Designing a minibinder for a phosphopantetheine-binding protein

The target is a phosphopantetheine-binding protein from Streptomycetaceae.

Target sequence: MSSSSAEENTLRALFAEVLELEPESVGLDDDFFNLGGHSQSAIQLVVRIRSRLGVKLSVGDVFAEPTASGLATRLTRAPKASPSIRRLPRGETTT

Starting binder sequence: MSELERLIRMAIELIERHADSFSPKARKAASIAKEILKSMVENDEGPPESVIDALRELIRMLKEADGRFNSIVRKLIALLDLIVFLMQ

Here is the predicted structure of the unmutated complex.
């Protein structure tokens, strides 16, 4: 059973930092806004996620997935940033 | 779609899905806010300042009605506040 517990714990810590809570008081399924989050703290959270984890999220992503577990799942599924541009011409697939 | 439009659509959906859980006062404020938000999506023109001020008033009404008691209302307040911020 693979777990993204490291990302989950990082996100719980970031929730706690932004909301000025103790990390152990932030559960994996606690809603950021139930914990006291608001628009400015959601912006801070996105900035810290980008700084600490190198993942660019929008504020809308936080509203869509406002829990540490939900965001961790989104981060682990960070788009397959395949650097291989799907270059049509190298003939792997016929045209 | 733009981040602003995405947030507006999220706010509308949140109201439509959850307004039955709001107190009557919060539901009324949310319904008015939804009408404003739908108009903003349907018109590409930026809203007039009076519309922005109306949204600020509705945010205040939501805070007074349910802001401490209903987590979905808190999420709506945060969305509307961000939308107002981005429209300035």
């Amino acid at each position: 059973m693979s777990s993204s517990s490291a990302e989950e714990n990082t996100l719980r810590a970031l929730f706690a930092e932004v909301l000025e809570l103790e990390p152990e008081s932030v559960g994996l399924d606690d809603d950021f806004f139930n914990l006291g989050g608001h628009s400015q703290s959601a912006i801070q959270l996105v900035v810290r996620i980008r700084s600490r984890l190198g993942v660019k999220l929008s504020v809308g992503d936080v509203f869509a997935e406002p829990t540490a577990s939900g965001l961790a799942t989104r981060l682990t599924r960070a788009p397959k940033a395949s650097p291989s541009i799907r270059r049509l011409p190298r003939g792997e697939t016929t045209t | 779609m733009s981040e602003l439009e995405r947030l507006i659509r999220m706010a509308i959906e949140l109201i439509e899905r959850h307004a039955d859980s709001f107190s009557p006062k919060a539901r009324k404020a949310a319904s008015i806010a939804k009408e404003i938000l739908k108009s903003m999506v349907e018109n590409d023109e930026g809203p007039p300042e009076s519309v922005i001020d109306a949204l600020r008033e509705l945010i205040r009404m939501l805070k007074e009605a349910d802001g401490r008691f209903n987590s979905i209302v808190r999420k709506l307040i945060a969305l509307l506040d961000l939308i107002v911020f981005l429209m300035q």

All structures and binding effects described here are computed predictions, not measurements.

1. The starting design is the first template. What follows from changing R to H at position 6, in the binder's first helix? Result: Predicted affinity decreases. R6 hydrogen-bonds to the target's S58, rests against G60 and forms a salt bridge with D61, while the variant cannot be placed reliably. Histidine is shorter and mostly uncharged, so it probably cannot replace that salt bridge.

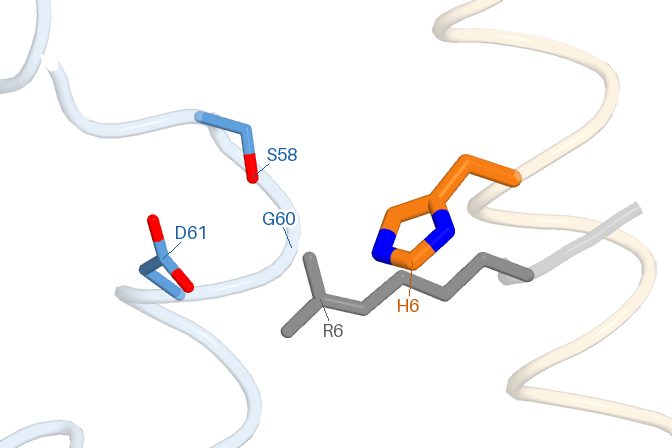
R to H at position 6 near target S58, G60 and D61, with the old side chain gray, the new one orange and target residues blue. Only one of the repeated predictions is pictured each time, with dashes for its possible hydrogen bonds; the discussion ignores those that don't recur across predictions.

2. How does the binder respond to L to F at position 82, in its fourth helix? Result: Predicted affinity is essentially unchanged, and the template stays. L82 lies against target S39, I43, V59 and F63, a largely hydrophobic patch. Phenylalanine loses F63 but keeps the others, so the patch seems to accept an aromatic ring without rewarding it.

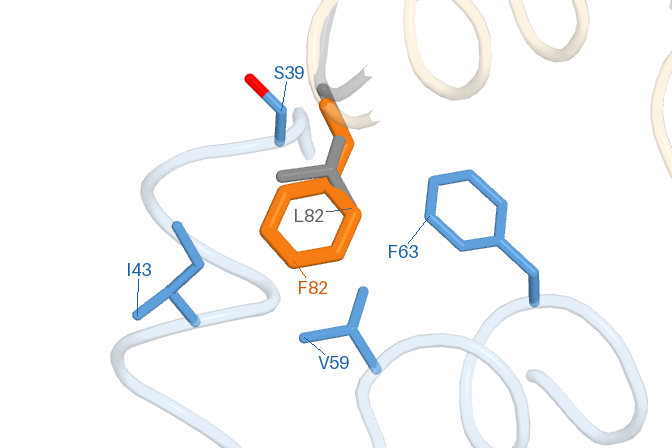
L to F at position 82, with target S39, I43, V59 and F63.

3. What about L to I at position 82? Result: The variant is predicted to bind more tightly and becomes the template. I82 retains target S39, V59 and F63 but gives up I43. Isoleucine is as hydrophobic as leucine and branches closer to the backbone. That shape may fit better, though the contacts alone do not explain the gain.

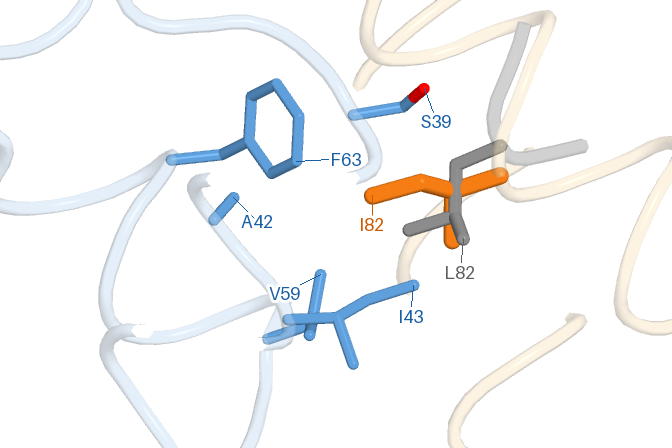
L to I at position 82, with target S39, A42, I43, V59 and F63.

4. What does A to S at position 78, one turn earlier in that helix, do? Result: Predicted affinity decreases, so alanine stays. Its methyl group nestles against the target's F33, H38 and F63, whereas serine no longer touches F33. A hydroxyl is probably a poor match for this aromatic setting, where burying it has a cost.

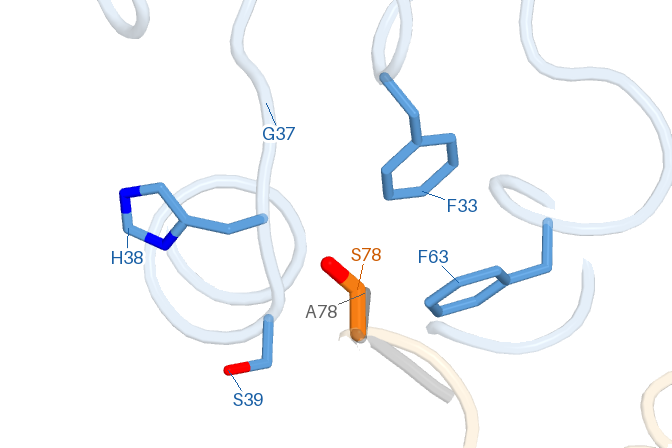
A to S at position 78, with target F33, G37, H38, S39 and F63.

5. How does E to P at position 3, near the start of the first helix, fare? Result: The variant is predicted to bind far more weakly. E3 hydrogen-bonds to target S58 and to the backbone of V59 and G60. With proline, no dependable binding arrangement emerges. Its ring has no polar group to make those bonds, and it may also alter the end of the helix.

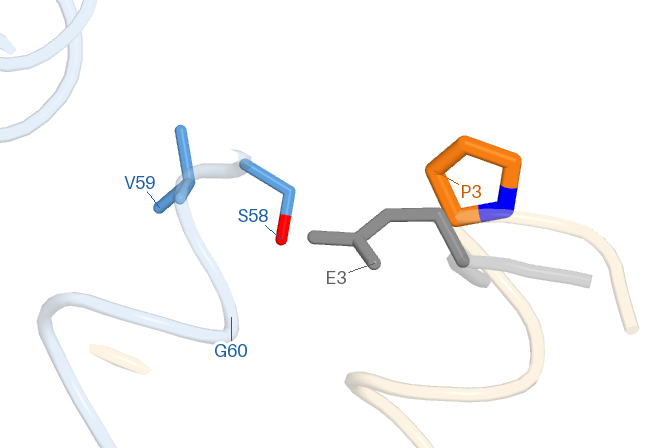
E to P at position 3, with target S58, V59 and G60.

6. And if the change is E to Q at position 3? Result: Predicted affinity decreases sharply, and E3 remains. Glutamine has nearly the same shape as glutamate, yet the variant's placement is uncertain. This suggests that the bonds to the target's S58, V59 and G60 depend on the charged carboxylate, a stronger hydrogen-bond acceptor than a neutral amide.

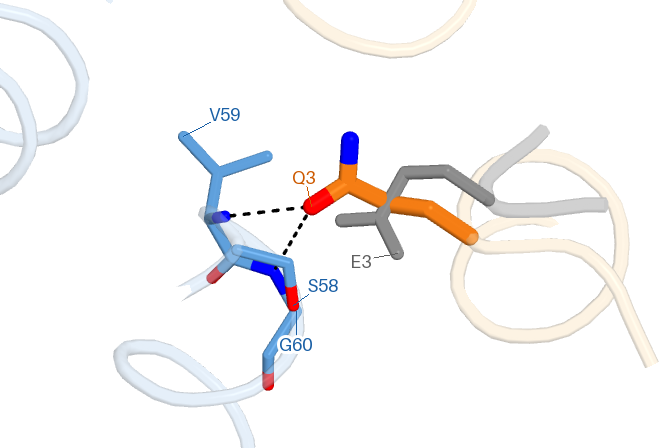
E to Q at position 3, with target S58, V59 and G60.

7. What comes of A to N at position 78? Result: The binder is predicted to bind more weakly. Alanine's fit against target F33, H38 and F63 gives way to a complex too uncertain to read. Asparagine adds both bulk and polarity, and either could be unwelcome between a helix and these rings.

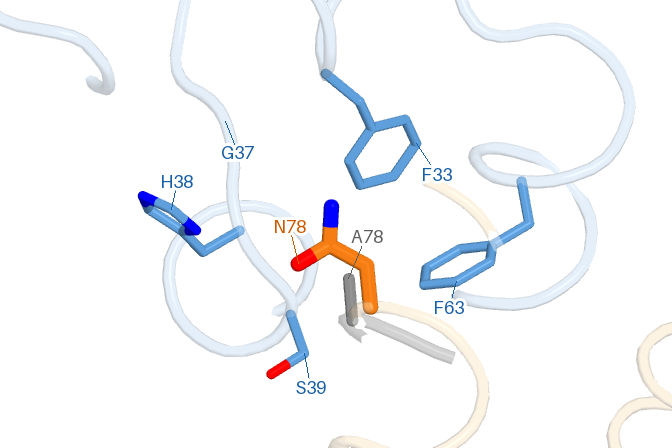
A to N at position 78, with target F33, G37, H38, S39 and F63.

8. Where does A to Q at position 78 lead? Result: There is a large decrease in predicted affinity, and the variant has no well-defined position on the target. Glutamine is the longest replacement tried beside target F33, H38 and F63, and the most costly. The site appears to favor something small and nonpolar, although these variants do not separate size from polarity.

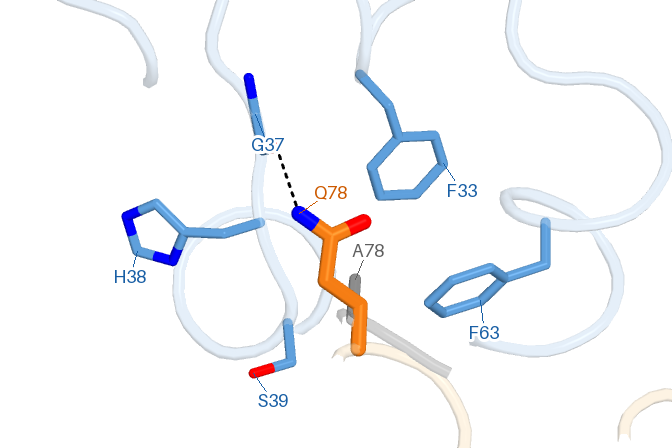
A to Q at position 78, with target F33, G37, H38, S39 and F63.

9. What is the effect of K to S at position 75, also in the fourth helix? Result: The variant is predicted to bind much more weakly. K75 lays its hydrocarbon stem against target F33 and F63 and hydrogen-bonds to the F63 backbone. Serine is probably too short for either job, which would explain why no convincing complex is found.

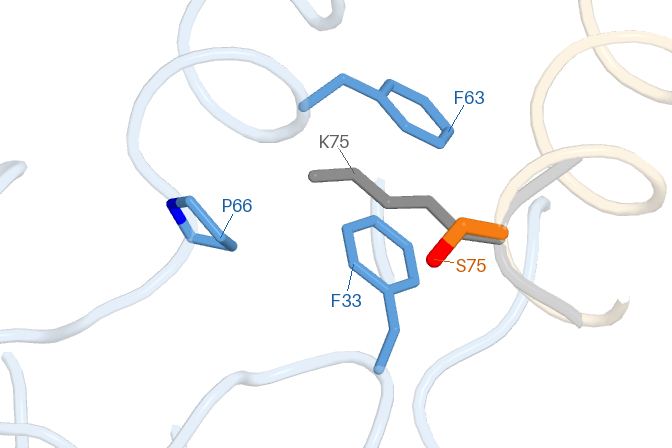
K to S at position 75, overlaid on the template's pose, with target F33, F63 and P66.

10. What happens when D to M at position 66, L to R at position 79 and D to E at position 81 come together? Result: Predicted affinity decreases steeply, and none is kept. In the template, D66 sits in a loop without lasting target contact, L79 touches target F63, and D81 hydrogen-bonds to S39. The variant's contacts cannot be read reliably. A charge beside F63 is a plausible problem, but this variant cannot single out a cause.

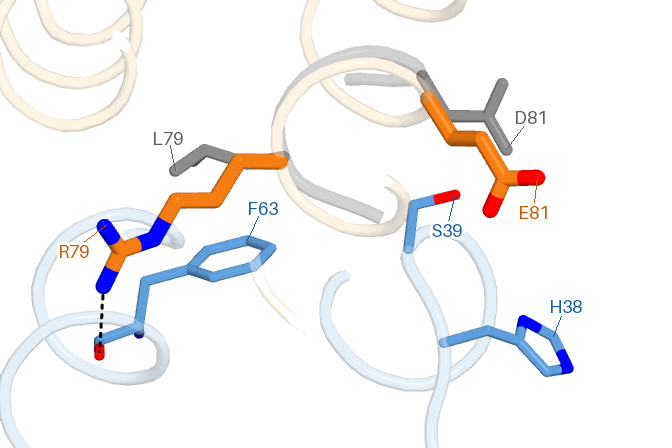
L to R at position 79 and D to E at position 81, with target H38, S39 and F63.

11. What does S to G at position 71, early in the fourth helix, bring? Result: Predicted affinity increases, and G71 is carried forward. Serine only grazes the target's N34, while glycine brushes both F33 and N34. Removing the side chain may let the helix settle closer, but such light contacts make this a tentative explanation.

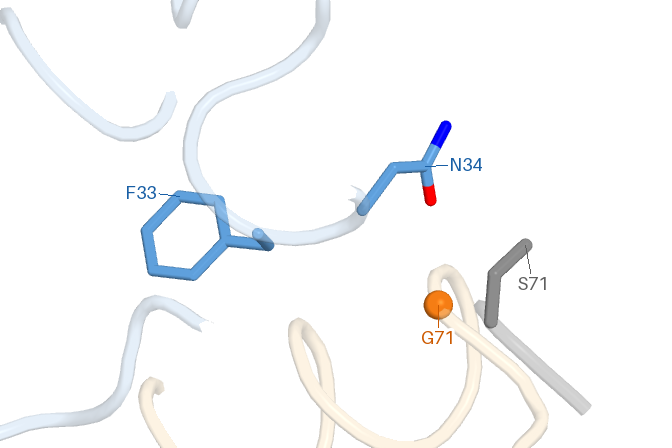
S to G at position 71, with target F33 and N34.

12. How does L to R at position 79 behave alone? Result: It is predicted to bind far more weakly, so leucine stays. L79 offers a hydrophobic surface to target F63, and with arginine the binder finds no reliable placement. A long, charged side chain likely suits this spot poorly. This change could by itself account for the loss in variant 10.

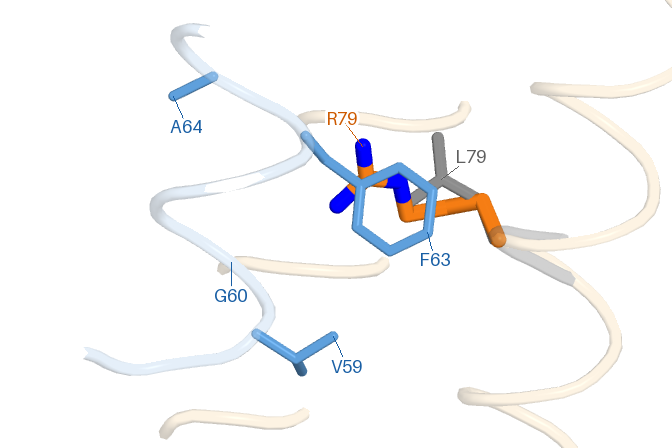
L to R at position 79, overlaid on the template's pose, with target V59, G60, F63 and A64.

13. What if the change is R to E at position 6? Result: A large decrease in predicted affinity follows. E6 holds none of arginine's contacts with target S58, G60 and D61. The binder's E3 also loses its bonds to S58 and G60, although I82 picks up target I43. Glutamate escapes the like-charge pairing with the target's R74 but probably repels D61. As with histidine, losing the salt bridge seems costly.

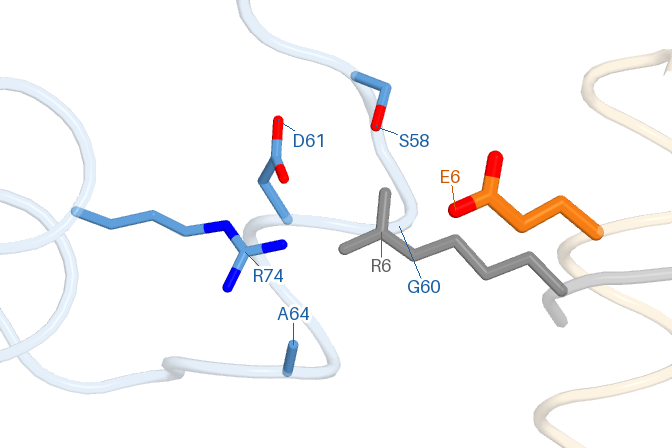
R to E at position 6, with target S58, G60, D61, A64 and R74.

14. What becomes of the design with F to M at position 85, near the end of the fourth helix? Result: It is predicted to bind more tightly, and this variant takes over as the template. F85 has no persistent contact with the target, whereas M85 lightly touches S39, Q40 and I43. Flexible methionine may reach the edge of the hydrophobic patch more easily than a rigid ring can.

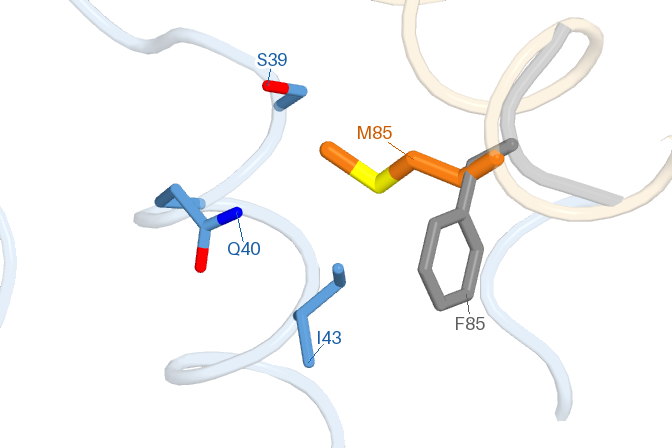
F to M at position 85, with target S39, Q40 and I43.

15. What does D to E at position 81 do by itself? Result: Predicted affinity stays about level, and the template keeps D81. Both residues sit against target S39 and hydrogen-bond to it. The extra methylene apparently matters little here while a carboxylate can still reach the serine.

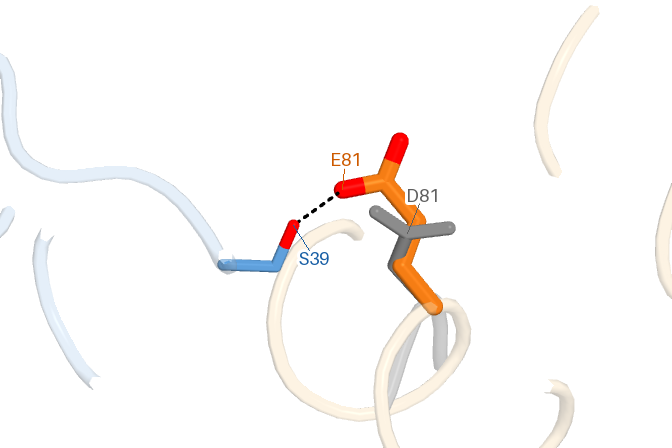
D to E at position 81, with target S39.

16. How do E to N at position 3, I to D at position 72 and I to L at position 82 fare together? Result: The variant is predicted to bind much more weakly and is set aside. Its placement is uncertain, whereas the template's E3 bonds to target S58 and G60, and I82 meets S39, V59 and F63. I72 has no stable target contact, though a charge there could disturb the binder's fold. Earlier variants favor both E3 and I82, but the loss cannot be divided among these changes.

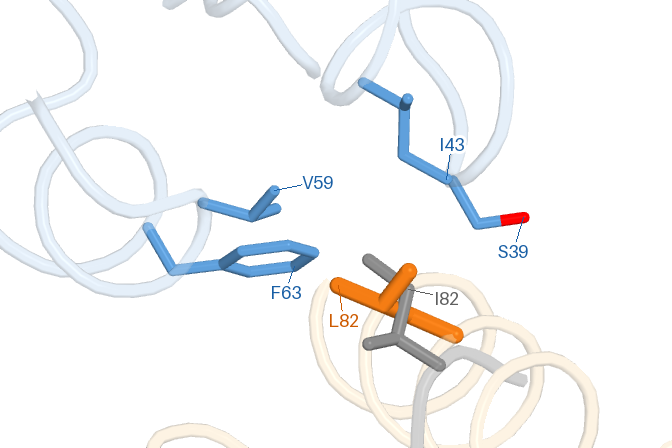
I to L at position 82, with target S39, I43, V59 and F63.

17. What follows from S to R at position 31, in the second helix? Result: Predicted affinity hardly moves, and the template stands. Neither residue makes sustained contact with the target, which is probably why so large a change in size and charge has so little effect.

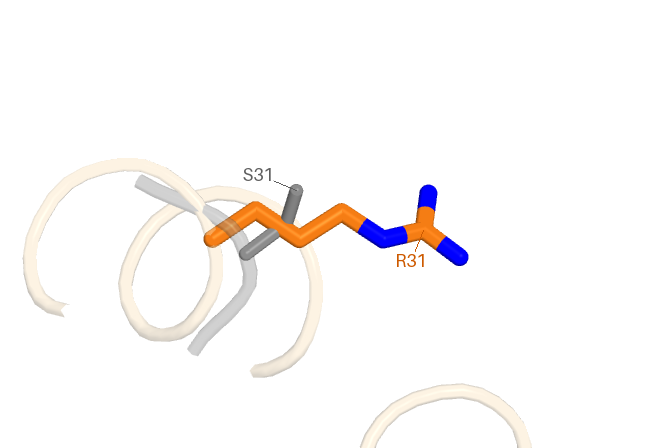
S to R at position 31, with no target residue near enough to be drawn.

18. How does L to I at position 7, in the first helix, turn out? Result: Predicted affinity decreases greatly, and L7 is retained. Leucine skims target V59, G60 and F63, while isoleucine presses on G60 alone. Elsewhere, the binder's M10 loses target F63 and its R74 loses target G36, though I82 gains I43. Branching near the backbone may shift how the helices sit. The same swap that helps at position 82 thus hurts here.

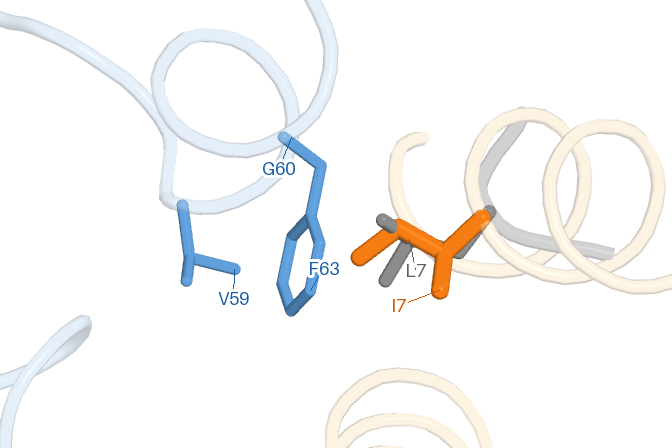
L to I at position 7, with target V59, G60 and F63.

19. What comes of combining I to E at position 32, V to I at position 73 and D to E at position 81? Result: The variant is predicted to bind more tightly, and all three changes are kept. Positions 32 and 73 make no steady target contact before or after, and E81 preserves the bond to target S39. The binder's G71 gains a backbone hydrogen bond to target N34, its R74 meets G37, and I82 reaches I43. Since E81 alone makes little difference, the other changes may adjust the helix indirectly, but neither can be credited individually.

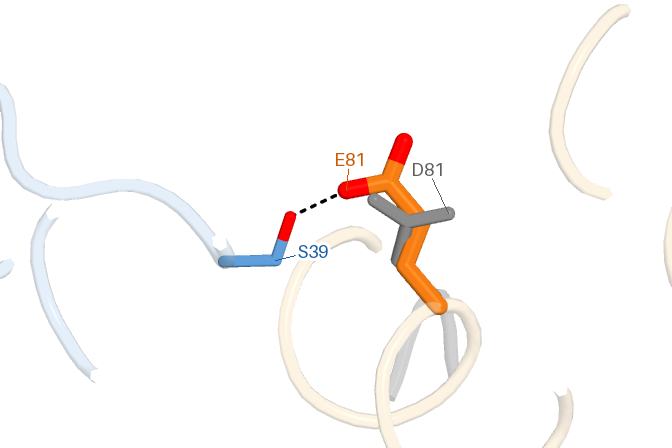
D to E at position 81, with target S39.

Variant 19 is the best design overall and is predicted to bind far more tightly than the start, with a confidently modelled interface. It carries E32, G71, I73, E81, I82 and M85.

Final binder sequence: MSELERLIRMAIELIERHADSFSPKARKAASEAKEILKSMVENDEGPPESVIDALRELIRMLKEADGRFNGIIRKLIALLEIIVMLMQ

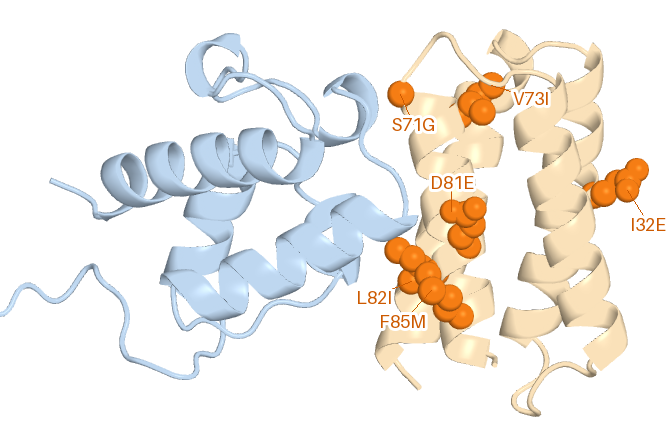
The final complex, with the target pale blue, the binder pale orange and side chains that differ from the start as orange spheres.

What, then, does this target want from a binder? On the first helix, the predictions favor glutamate at position 3 to bond with target S58 and the G60 backbone, and arginine at position 6 to pair with D61. Leucine at position 7 rests on target V59, and M10, which is never varied, covers F63 and A64.

On the fourth helix, they favor a close, largely hydrophobic fit around target F33 and F63: the long lysine at position 75, the small alanine at 78, leucine at 79 and isoleucine at 82. Glycine at 71 suits the approach to target N34, and methionine at 85 extends the contact to I43. Either aspartate or glutamate at 81 serves target S39. The binder's R74, also never varied, bonds to the backbone of target F33 and lies against G36 and G37.

The predictions argue against giving up the charged residues at positions 3 and 6, putting isoleucine at 7, shortening 75 to serine, placing larger polar side chains at 78, or introducing arginine at 79.